The starting design was a 71-residue minibinder set against a site-specific DNA-methyltransferase (adenine-specific) from Methanococcus maripaludis, possibly just one domain of that enzyme.

Target sequence: MHRKAKPFLKWAGGKRRLLTQFEDHYPEGLKNGKIKKYVEPFLGGGAVYLGLQSKYKFKKVVLNDINHELMLSYKTVQNNIDELISILKPIEENFNKMNFESQKMQYYKIRNEYNIEKSNIDKNKSENIIENVARFIFLNKTCFNGLYRLNKKGMFNVPFGRYLRPRIFDEPTLRGVNKALKGVKLLCDDYKGVEKHISIDKETFVYIDPPYRPLPETVSFTSYSKEDFLEKDQVDLSNWFKYLDKKGAYLMLSNSDPTNTNPKDRFFEDHYGGFNIDKVCAGRIINSRVNGRRKITELVIKNYPK

Starting binder sequence: DFEEFLRKLRKNRRAAESLLEFLEYLDDDGEDVISETIFVGEDNDDDDDEGFHVEMKVKELMKKVRELLAQ

Co-folded model of the target and the binder:
Amino acid sequence: MHRKAKPFLKWAGGKRRLLTQFEDHYPEGLKNGKIKKYVEPFLGGGAVYLGLQSKYKFKKVVLNDINHELMLSYKTVQNNIDELISILKPIEENFNKMNFESQKMQYYKIRNEYNIEKSNIDKNKSENIIENVARFIFLNKTCFNGLYRLNKKGMFNVPFGRYLRPRIFDEPTLRGVNKALKGVKLLCDDYKGVEKHISIDKETFVYIDPPYRPLPETVSFTSYSKEDFLEKDQVDLSNWFKYLDKKGAYLMLSNSDPTNTNPKDRFFEDHYGGFNIDKVCAGRIINSRVNGRRKITELVIKNYPK
Amino acid sequence: DFEEFLRKLRKNRRAAESLLEFLEYLDDDGEDVISETIFVGEDNDDDDDEGFHVEMKVKELMKKVRELLAQ
């Protein structure tokens, strides 16, 4: 292989570098065509779907994420690719002509404009959705670490990334994603909301990539944190997994491996007992003072044999 | 390891400054621990950059980055 459709955004929990390891974990029904439907309830950066669609055909695809700004970007790439690119080109050309200090000023100017228009979009008063998706992409590529983080007022506040030669977009990448999204149902709902739009059954493969379970954690007290995925939500998700299993779907779920830091943590064995719990290598451990080099593992939980 | 992370960060002052600004933001928000994959490369469009998964106290990392930038 040489060319796959690939993510156009940097996004937390991206799986692009895990795709090779994931090949050994996908259900046989993908190869023999028995699986005809694909559902991804926590889309994020979309690496898994984009990789799968280049190799396998599905009759129906539902992709969902609760993040409204993320899903506006996917919908804009799906439906308005030429206008989006026409806006992105001069943003990149002008930015690349600037010296560092001007780039820094431009970053914060665009961040402010993004937040103003985000407020209008949230109030259903925006006439500039495609333009603000272009700002979203610019910020994603030029902010620190490609993070998407809002303060308590709902405003994007990640600082300038200070990259030497920033790239804002890649037209072939955007057009590749546009092709991959043809005929795809894009939702912005709670993860269970996918069931409103597709019958999840024995011809369905569901890849579930939730916000990872944190290390020992106190309950969040922020009233603005509807997006927090707490221990209770991890339990609720495990119950949904079991429910989908009873419907006959093929399920693959990613999550953090708590044994990276606490070998006695049995959360996943307790809630996913009876299913196949495997590990994949996700990277290197960088900690201030832990014995030598240790690899970080992530869990892959499946309801089918491998 | 952590020393390799610091060594690479020392070679890229822009990455160190951006990291410090983010850490100061986390500290202002009252966050005690950072758990993030941090990229120390010069370019923003390297999809093959694995980064460094850093998990430690925010104030501890701030101190180390400030010391690094003071050199």

All structures and binding effects described here were computed, and none was measured.

The binder's second helix lay across a group of target loops. Its Arg14, Glu17, Ser18 and Glu21 surrounded target Arg162, with both glutamates forming salt bridges, while its Ser18, Leu19 and Phe22 rested against target Phe144. An acidic binder loop reached target Leu164, Arg167 and Arg16, and the binder's first helix and second strand met the target around Ile286.

## Step 1: E17D, F39Y and E42L

If E17D, F39Y and E42L were made together, binding to the target would probably be about the same. In the binder's second helix, the shorter Asp17 still touched target Arg162 but lost the salt bridge. In the binder's loop, Tyr39 gave up the packing against target Lys10 and Asn145, and Leu42 the packing against target Leu164.

Both loop positions kept their backbone hydrogen bonds, however, and binder Arg14 gained a bond to the backbone of target Arg162. This suggested that the main chain mattered more than the side chain at positions 39 and 42. The mutations were not carried forward.

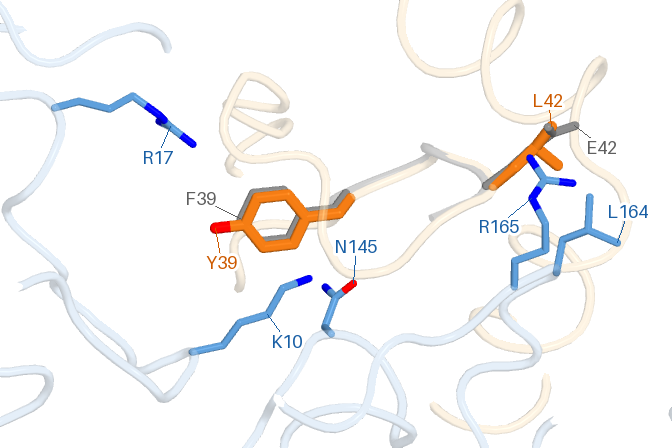
F39Y and E42L near target Lys10, Asn145 and Leu164, with old side chains in gray, new ones in orange and target residues in blue. Throughout, dashed lines are the polar contacts of just the one model drawn; some don't hold up in repeat predictions, and the text doesn't count them.

## Step 2: R14A

What R14A did to predicted binding was weaken it. From the second helix, binder Arg14 had lain against target Phe100 and Arg162 and hydrogen-bonded to the backbone of target Tyr163. Alanine only grazed Arg162. Arginine offers a long stalk for packing and a tip that donates hydrogen bonds, and losing these was the likely cost. The starting design remained the best so far.

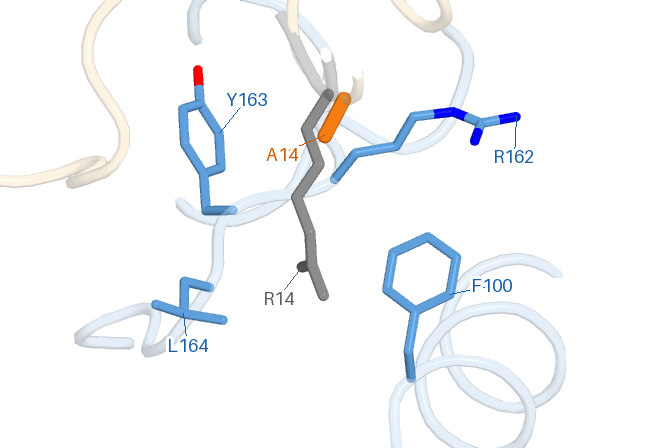
R14A with target Phe100, Arg162, Tyr163 and Leu164.

## Step 3: L19T, E42Y and E55L

Predicted affinity for the variant with L19T, E42Y and E55L went down, and it was set aside. In the second helix, the smaller, more polar Thr19 scarcely reached target Phe144. Binder Tyr42 lost the backbone hydrogen bond to target Leu164, and Leu55, in the binder's second strand, lost touch with target Leu215. Binder Arg14 also let go of target Arg162 and Tyr163. With losses so scattered, no single mutation could be blamed.

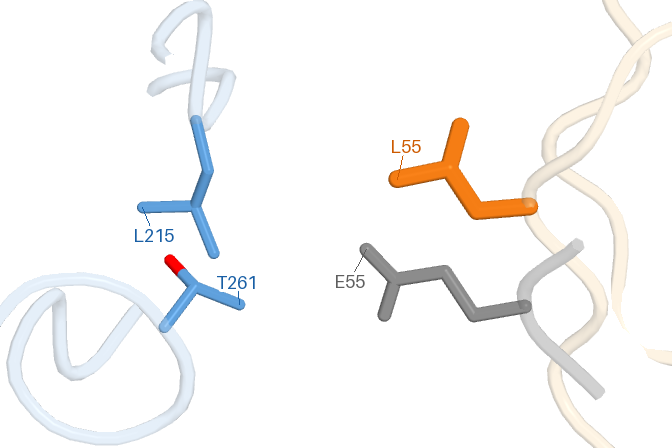
E55L with target Leu215 and Thr261.

## Step 4: R14W

When R14W was tried, modelled binding dropped. Tryptophan covered target Phe100, Arg162 and Leu164, but did not make arginine's hydrogen bond to the target backbone. Gains elsewhere, including a salt bridge from binder Glu21 to target Lys104, did not rescue the variant. Taken with the alanine result, this implied that position 14 needed arginine's polar tip or flexibility as well as bulk. Arg14 stayed.

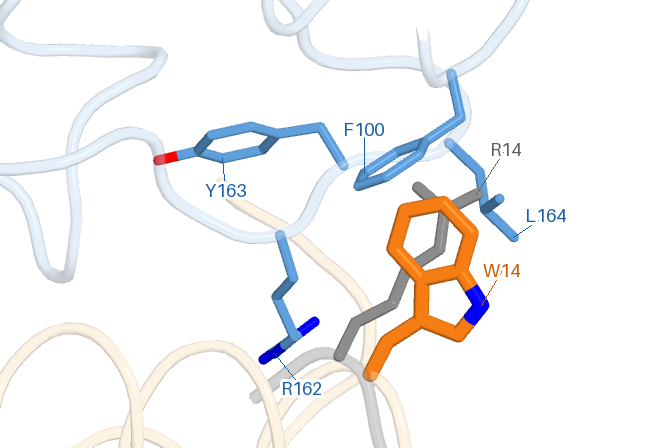
R14W with target Phe100, Arg162, Tyr163 and Leu164.

## Step 5: F2L, E17Q and F39L

The computed outcome of F2L, E17Q and F39L was a loss of binding. In the first helix, binder Phe2 had spanned target Ile286, Asn287 and Ser288, whereas leucine reached only Ile286. The binder's neutral Gln17 traded the salt bridge to target Arg162 for a hydrogen bond, and its Leu39 kept only the backbone bond to target Asn145.

The backbone bond between binder Glu42 and target Leu164 also disappeared. Similar losses at positions 17 and 39 had been tolerated in step 1, so this bond and the Phe2 ring were plausible suspects, though neither was isolated. The variant was dropped.

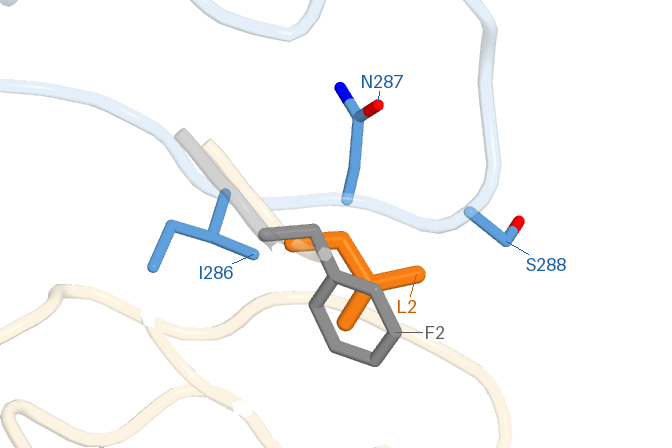
F2L with target Ile286, Asn287 and Ser288.

## Step 6: E4Q and I38Q

If E4Q and I38Q were made, binding would probably be severely compromised. Binder Glu4, in the first helix, had formed a salt bridge with target Arg284, and binder Ile38, in the first strand, had lightly brushed target Phe144 and Asn145. The variant could not be placed reliably on the target, so its contacts were unknown. Glutamine lacks the charge for a salt bridge, and removing a strand-favoring isoleucine may also have unsettled the binder's fold. Neither mutation was kept.

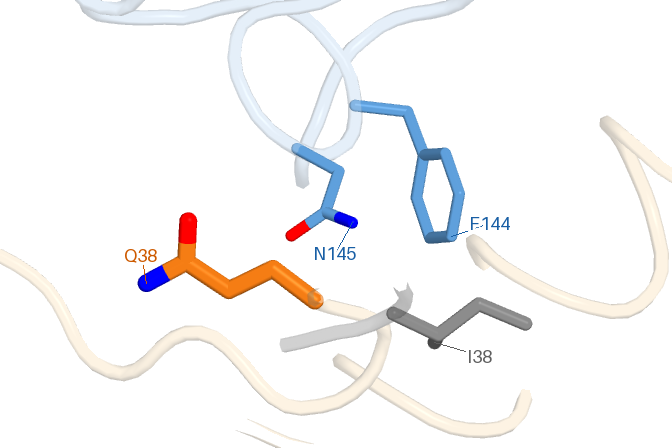
I38Q with target Phe144 and Asn145.

## Step 7: R14E, E42A and D45Q

Together, R14E, E42A and D45Q weakened predicted binding. Binder Glu14 formed a salt bridge with target Arg162 but gave up arginine's packing and its bond to the target backbone. In the binder's loop, Ala42 lost the backbone bond to target Leu164, while Gln45 added a hydrogen bond to the backbone of target Arg167. The new polar contacts apparently did not repay those lost, and the starting design stood.

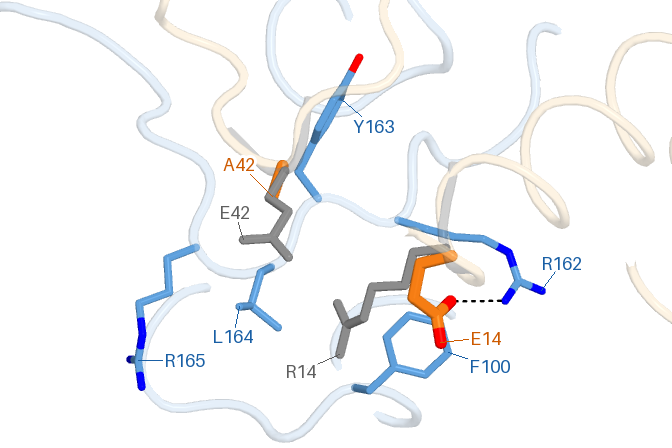
R14E and E42A with target Phe100, Arg162, Tyr163 and Leu164.

## Step 8: E36A

Predicted affinity for the E36A variant fell. Binder Glu36, in the first strand, had made only glancing contact with target Leu147, and alanine made no lasting contact. So small a change did not explain the result, although a negative charge may have been useful near this arginine-rich surface. Glu36 was retained.

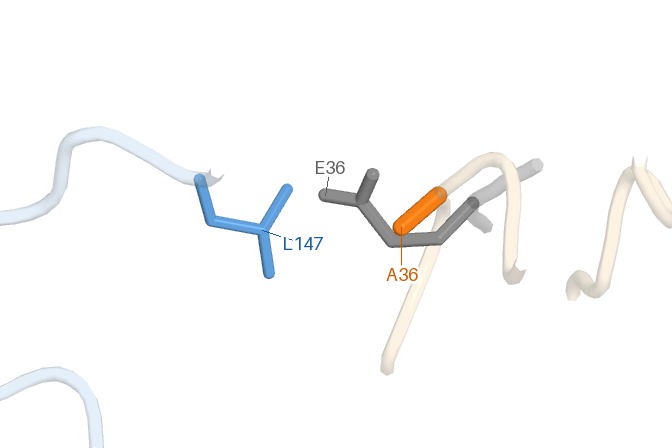
E36A with target Leu147.

## Step 9: F39Q, F52I and E55D

With F39Q, F52I and E55D in place, binding declined in the model. Binder Gln39 kept the backbone bond to target Asn145 without the ring's packing. In the binder's second strand, the smaller Ile52 and Asp55 lost hold of target Ile286 and Leu215, respectively.

New contacts formed with target Val219 and Phe221, while binder Phe2 left target Ile286 and binder Glu31 lost its salt bridge to target Arg149. The binder seemed to have shifted to a less favorable seat, and the mutations were discarded.

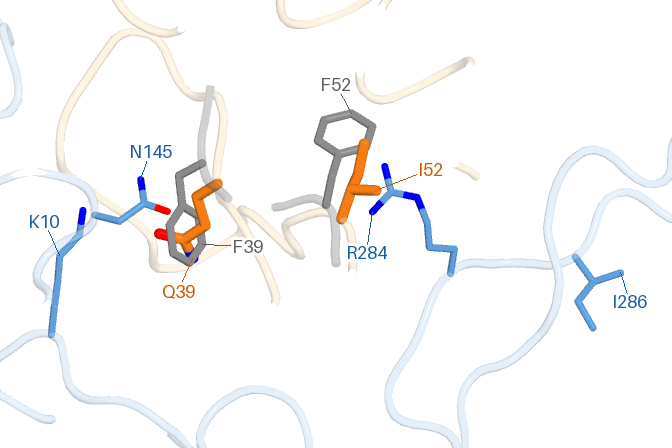
F39Q and F52I with target Lys10, Asn145, Arg284 and Ile286.

## Step 10: E21D and D46L

The outcome of E21D and D46L was a gain in predicted binding. In the second helix, the shorter Asp21 lost a hydrogen bond to target Tyr108 but kept the contact with target Pro159 and the salt bridge to target Arg162. In the loop, binder Asp46 had had no stable partner, whereas leucine settled against target Lys10, whose long carbon chain can accommodate a nonpolar neighbor.

Binder Arg14 also moved its hydrogen bond from the backbone of target Tyr163 to that of Arg162. Either mutation could have supplied the gain, and both were carried forward in the new best design so far.

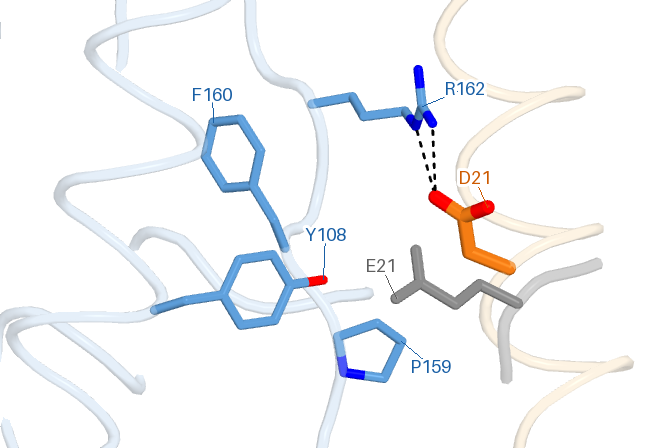
E21D with target Tyr108, Pro159, Phe160 and Arg162.

## Step 11: Y25E

If Y25E were added to that design, binding would be expected to improve. Binder Tyr25, in the second helix, had hydrogen-bonded to target Arg149 and Asn157. Glutamate merely skimmed target Asn157 and Pro159, while binder Asp29 picked up a hydrogen bond to Asn157.

The direct contacts thus gave little reason for a gain. The added negative charge may have suited the nearby target arginines, or removing the ring may have made room for Asp29. Y25E joined the best design so far.

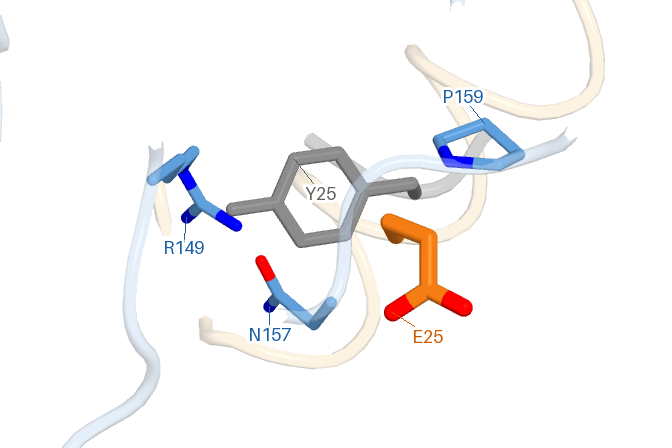
Y25E with target Arg149, Asn157 and Pro159.

## Step 12: D27A, F39R and D43T

What D27A, F39R and D43T did to modelled binding was strengthen it. Position 27, in the second helix, had no persistent target contact before or after, though alanine generally suits a helix better than aspartate. In the binder's loop, Arg39 kept the backbone bond to target Asn145 without phenylalanine's packing, and Thr43 lightly touched target Tyr163 and Leu164.

Binder Arg14 now also lay against target Leu164, and the backbone of binder Asn44 bonded to target Lys10, while binder Leu46 lost its packing there. The benefit may therefore have been indirect, and it could not be assigned to one mutation. All three were kept.

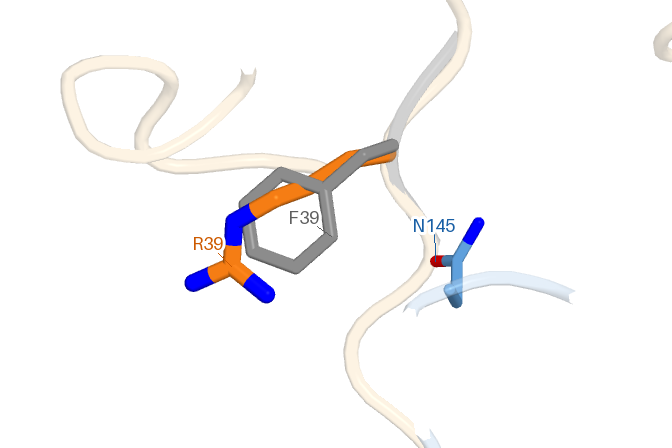
F39R with target Asn145.

## Step 13: M56R

Predicted affinity for the M56R variant went down sharply. Binder Met56, in the second strand, had rested against target Ser288, and with arginine there no dependable binding arrangement emerged. A charged group may have been hard to fit into methionine's space, or been repelled by nearby target Arg289. The best design so far kept Met56.

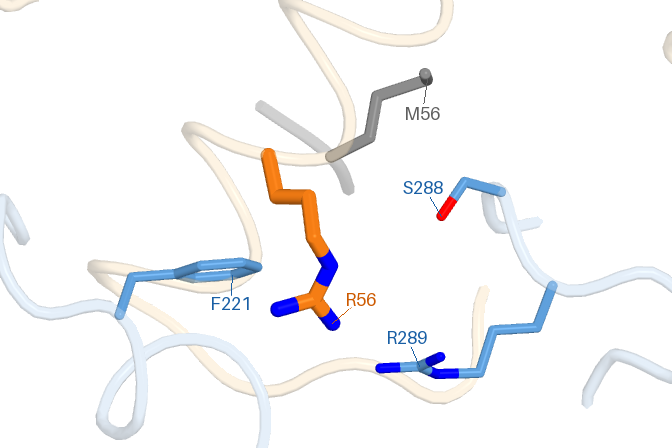
M56R, laid onto the earlier design's pose, with target Phe221, Ser288 and Arg289.

## Step 14: L19R

When L19R was tried, computed binding fell steeply. Binder Leu19 had made a hydrophobic contact from the second helix to target Phe144, and the variant's position on the target was too uncertain to interpret. Arginine probably forced a charge into a nonpolar patch. That reading also fitted step 3, where polar threonine at this position was part of a variant predicted to bind less well. Leu19 stayed.

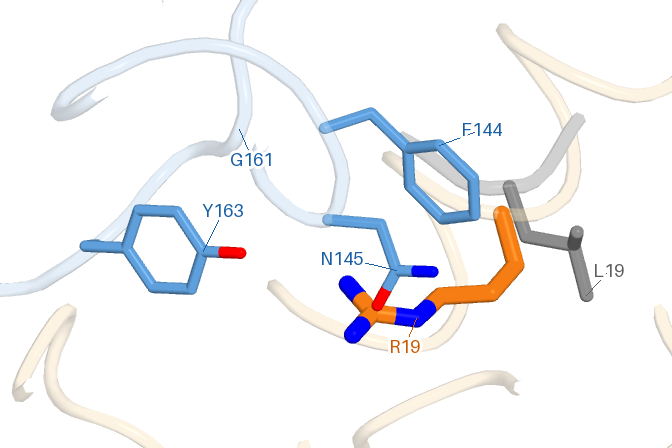
L19R with target Phe144, Asn145, Gly161 and Tyr163.

## Step 15: R14E and S18I

The predicted outcome of R14E and S18I was a large loss of binding. Binder Glu14 still touched target Arg162 but lost the bond to its backbone, along with the contacts to target Phe100 and Leu164. Binder Ile18 met target Phe144, Gly161 and Arg162, as serine had.

Binder Glu25 gained a salt bridge to target Arg111, but binder Glu17 no longer packed against Arg162, and binder Glu42 lost its backbone bond to Leu164. The branched isoleucine may have crowded the target loop and compounded the loss of Arg14, although it was never tested alone. Both mutations were rejected.

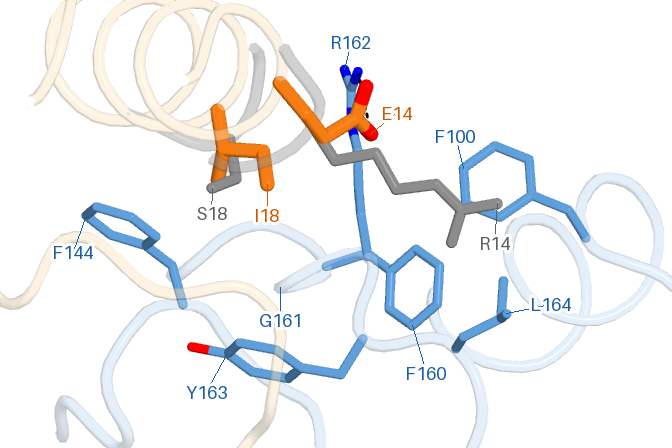
S18I and R14E with target Phe100, Phe144, Gly161, Arg162 and Leu164.

## The final design and what the target wants

The best design overall came from step 12 and carried E21D, Y25E, D27A, F39R, D43T and D46L. It was predicted to bind far better than the starting design, with a confidently modelled interface.

Final binder sequence: DFEEFLRKLRKNRRAAESLLDFLEELADDGEDVISETIRVGETNDLDDDEGFHVEMKVKELMKKVRELLAQ

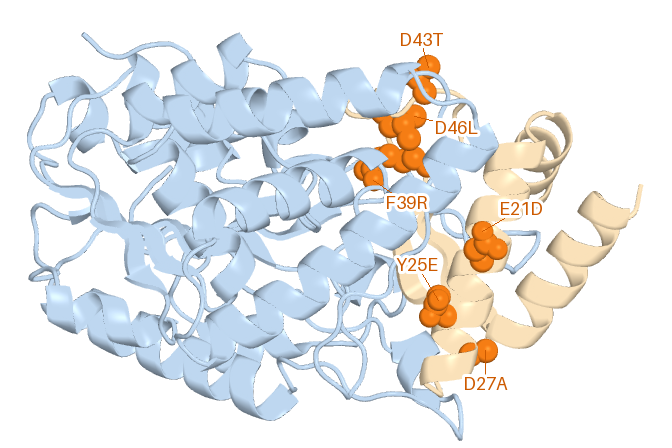
The whole final complex, with the target in pale blue, the binder in pale orange and the side chains that differ from the start as orange spheres.

The predictions favored a second helix that gripped the target around Arg162 and Phe144. The clearest preference was for arginine at binder position 14, where it combined packing with a bond to the target backbone and outperformed both alanine and tryptophan. Hydrophobic residues at 19 and 22 covered target Phe144, beside a position 18 that was probably best left small. Acids at 17 and 21 paired with target Arg162, those at 31 and 36 with target Arg149, and glutamate was preferred to tyrosine at 25.

In the binder's loop, the predictions favored preserving the backbone bonds from position 39 to target Asn145 and from position 42 to target Leu164, with some freedom in the side chains. Binder Asn44 added hydrogen bonds, and binder Asp47 paired with target Lys10 and Arg16. At the target loop from Arg284 to Ser288, the favored design retained nonpolar Phe2, Phe52 and Met56, along with acidic Glu4.

The changes to avoid, by these predictions, were arginine at 19 or 56, replacement of Arg14, alanine at 36, and the pairing of E4Q with I38Q. Negative charge often suited this basic surface, but not at the expense of the packing and backbone bonds that appeared to hold the binder in place.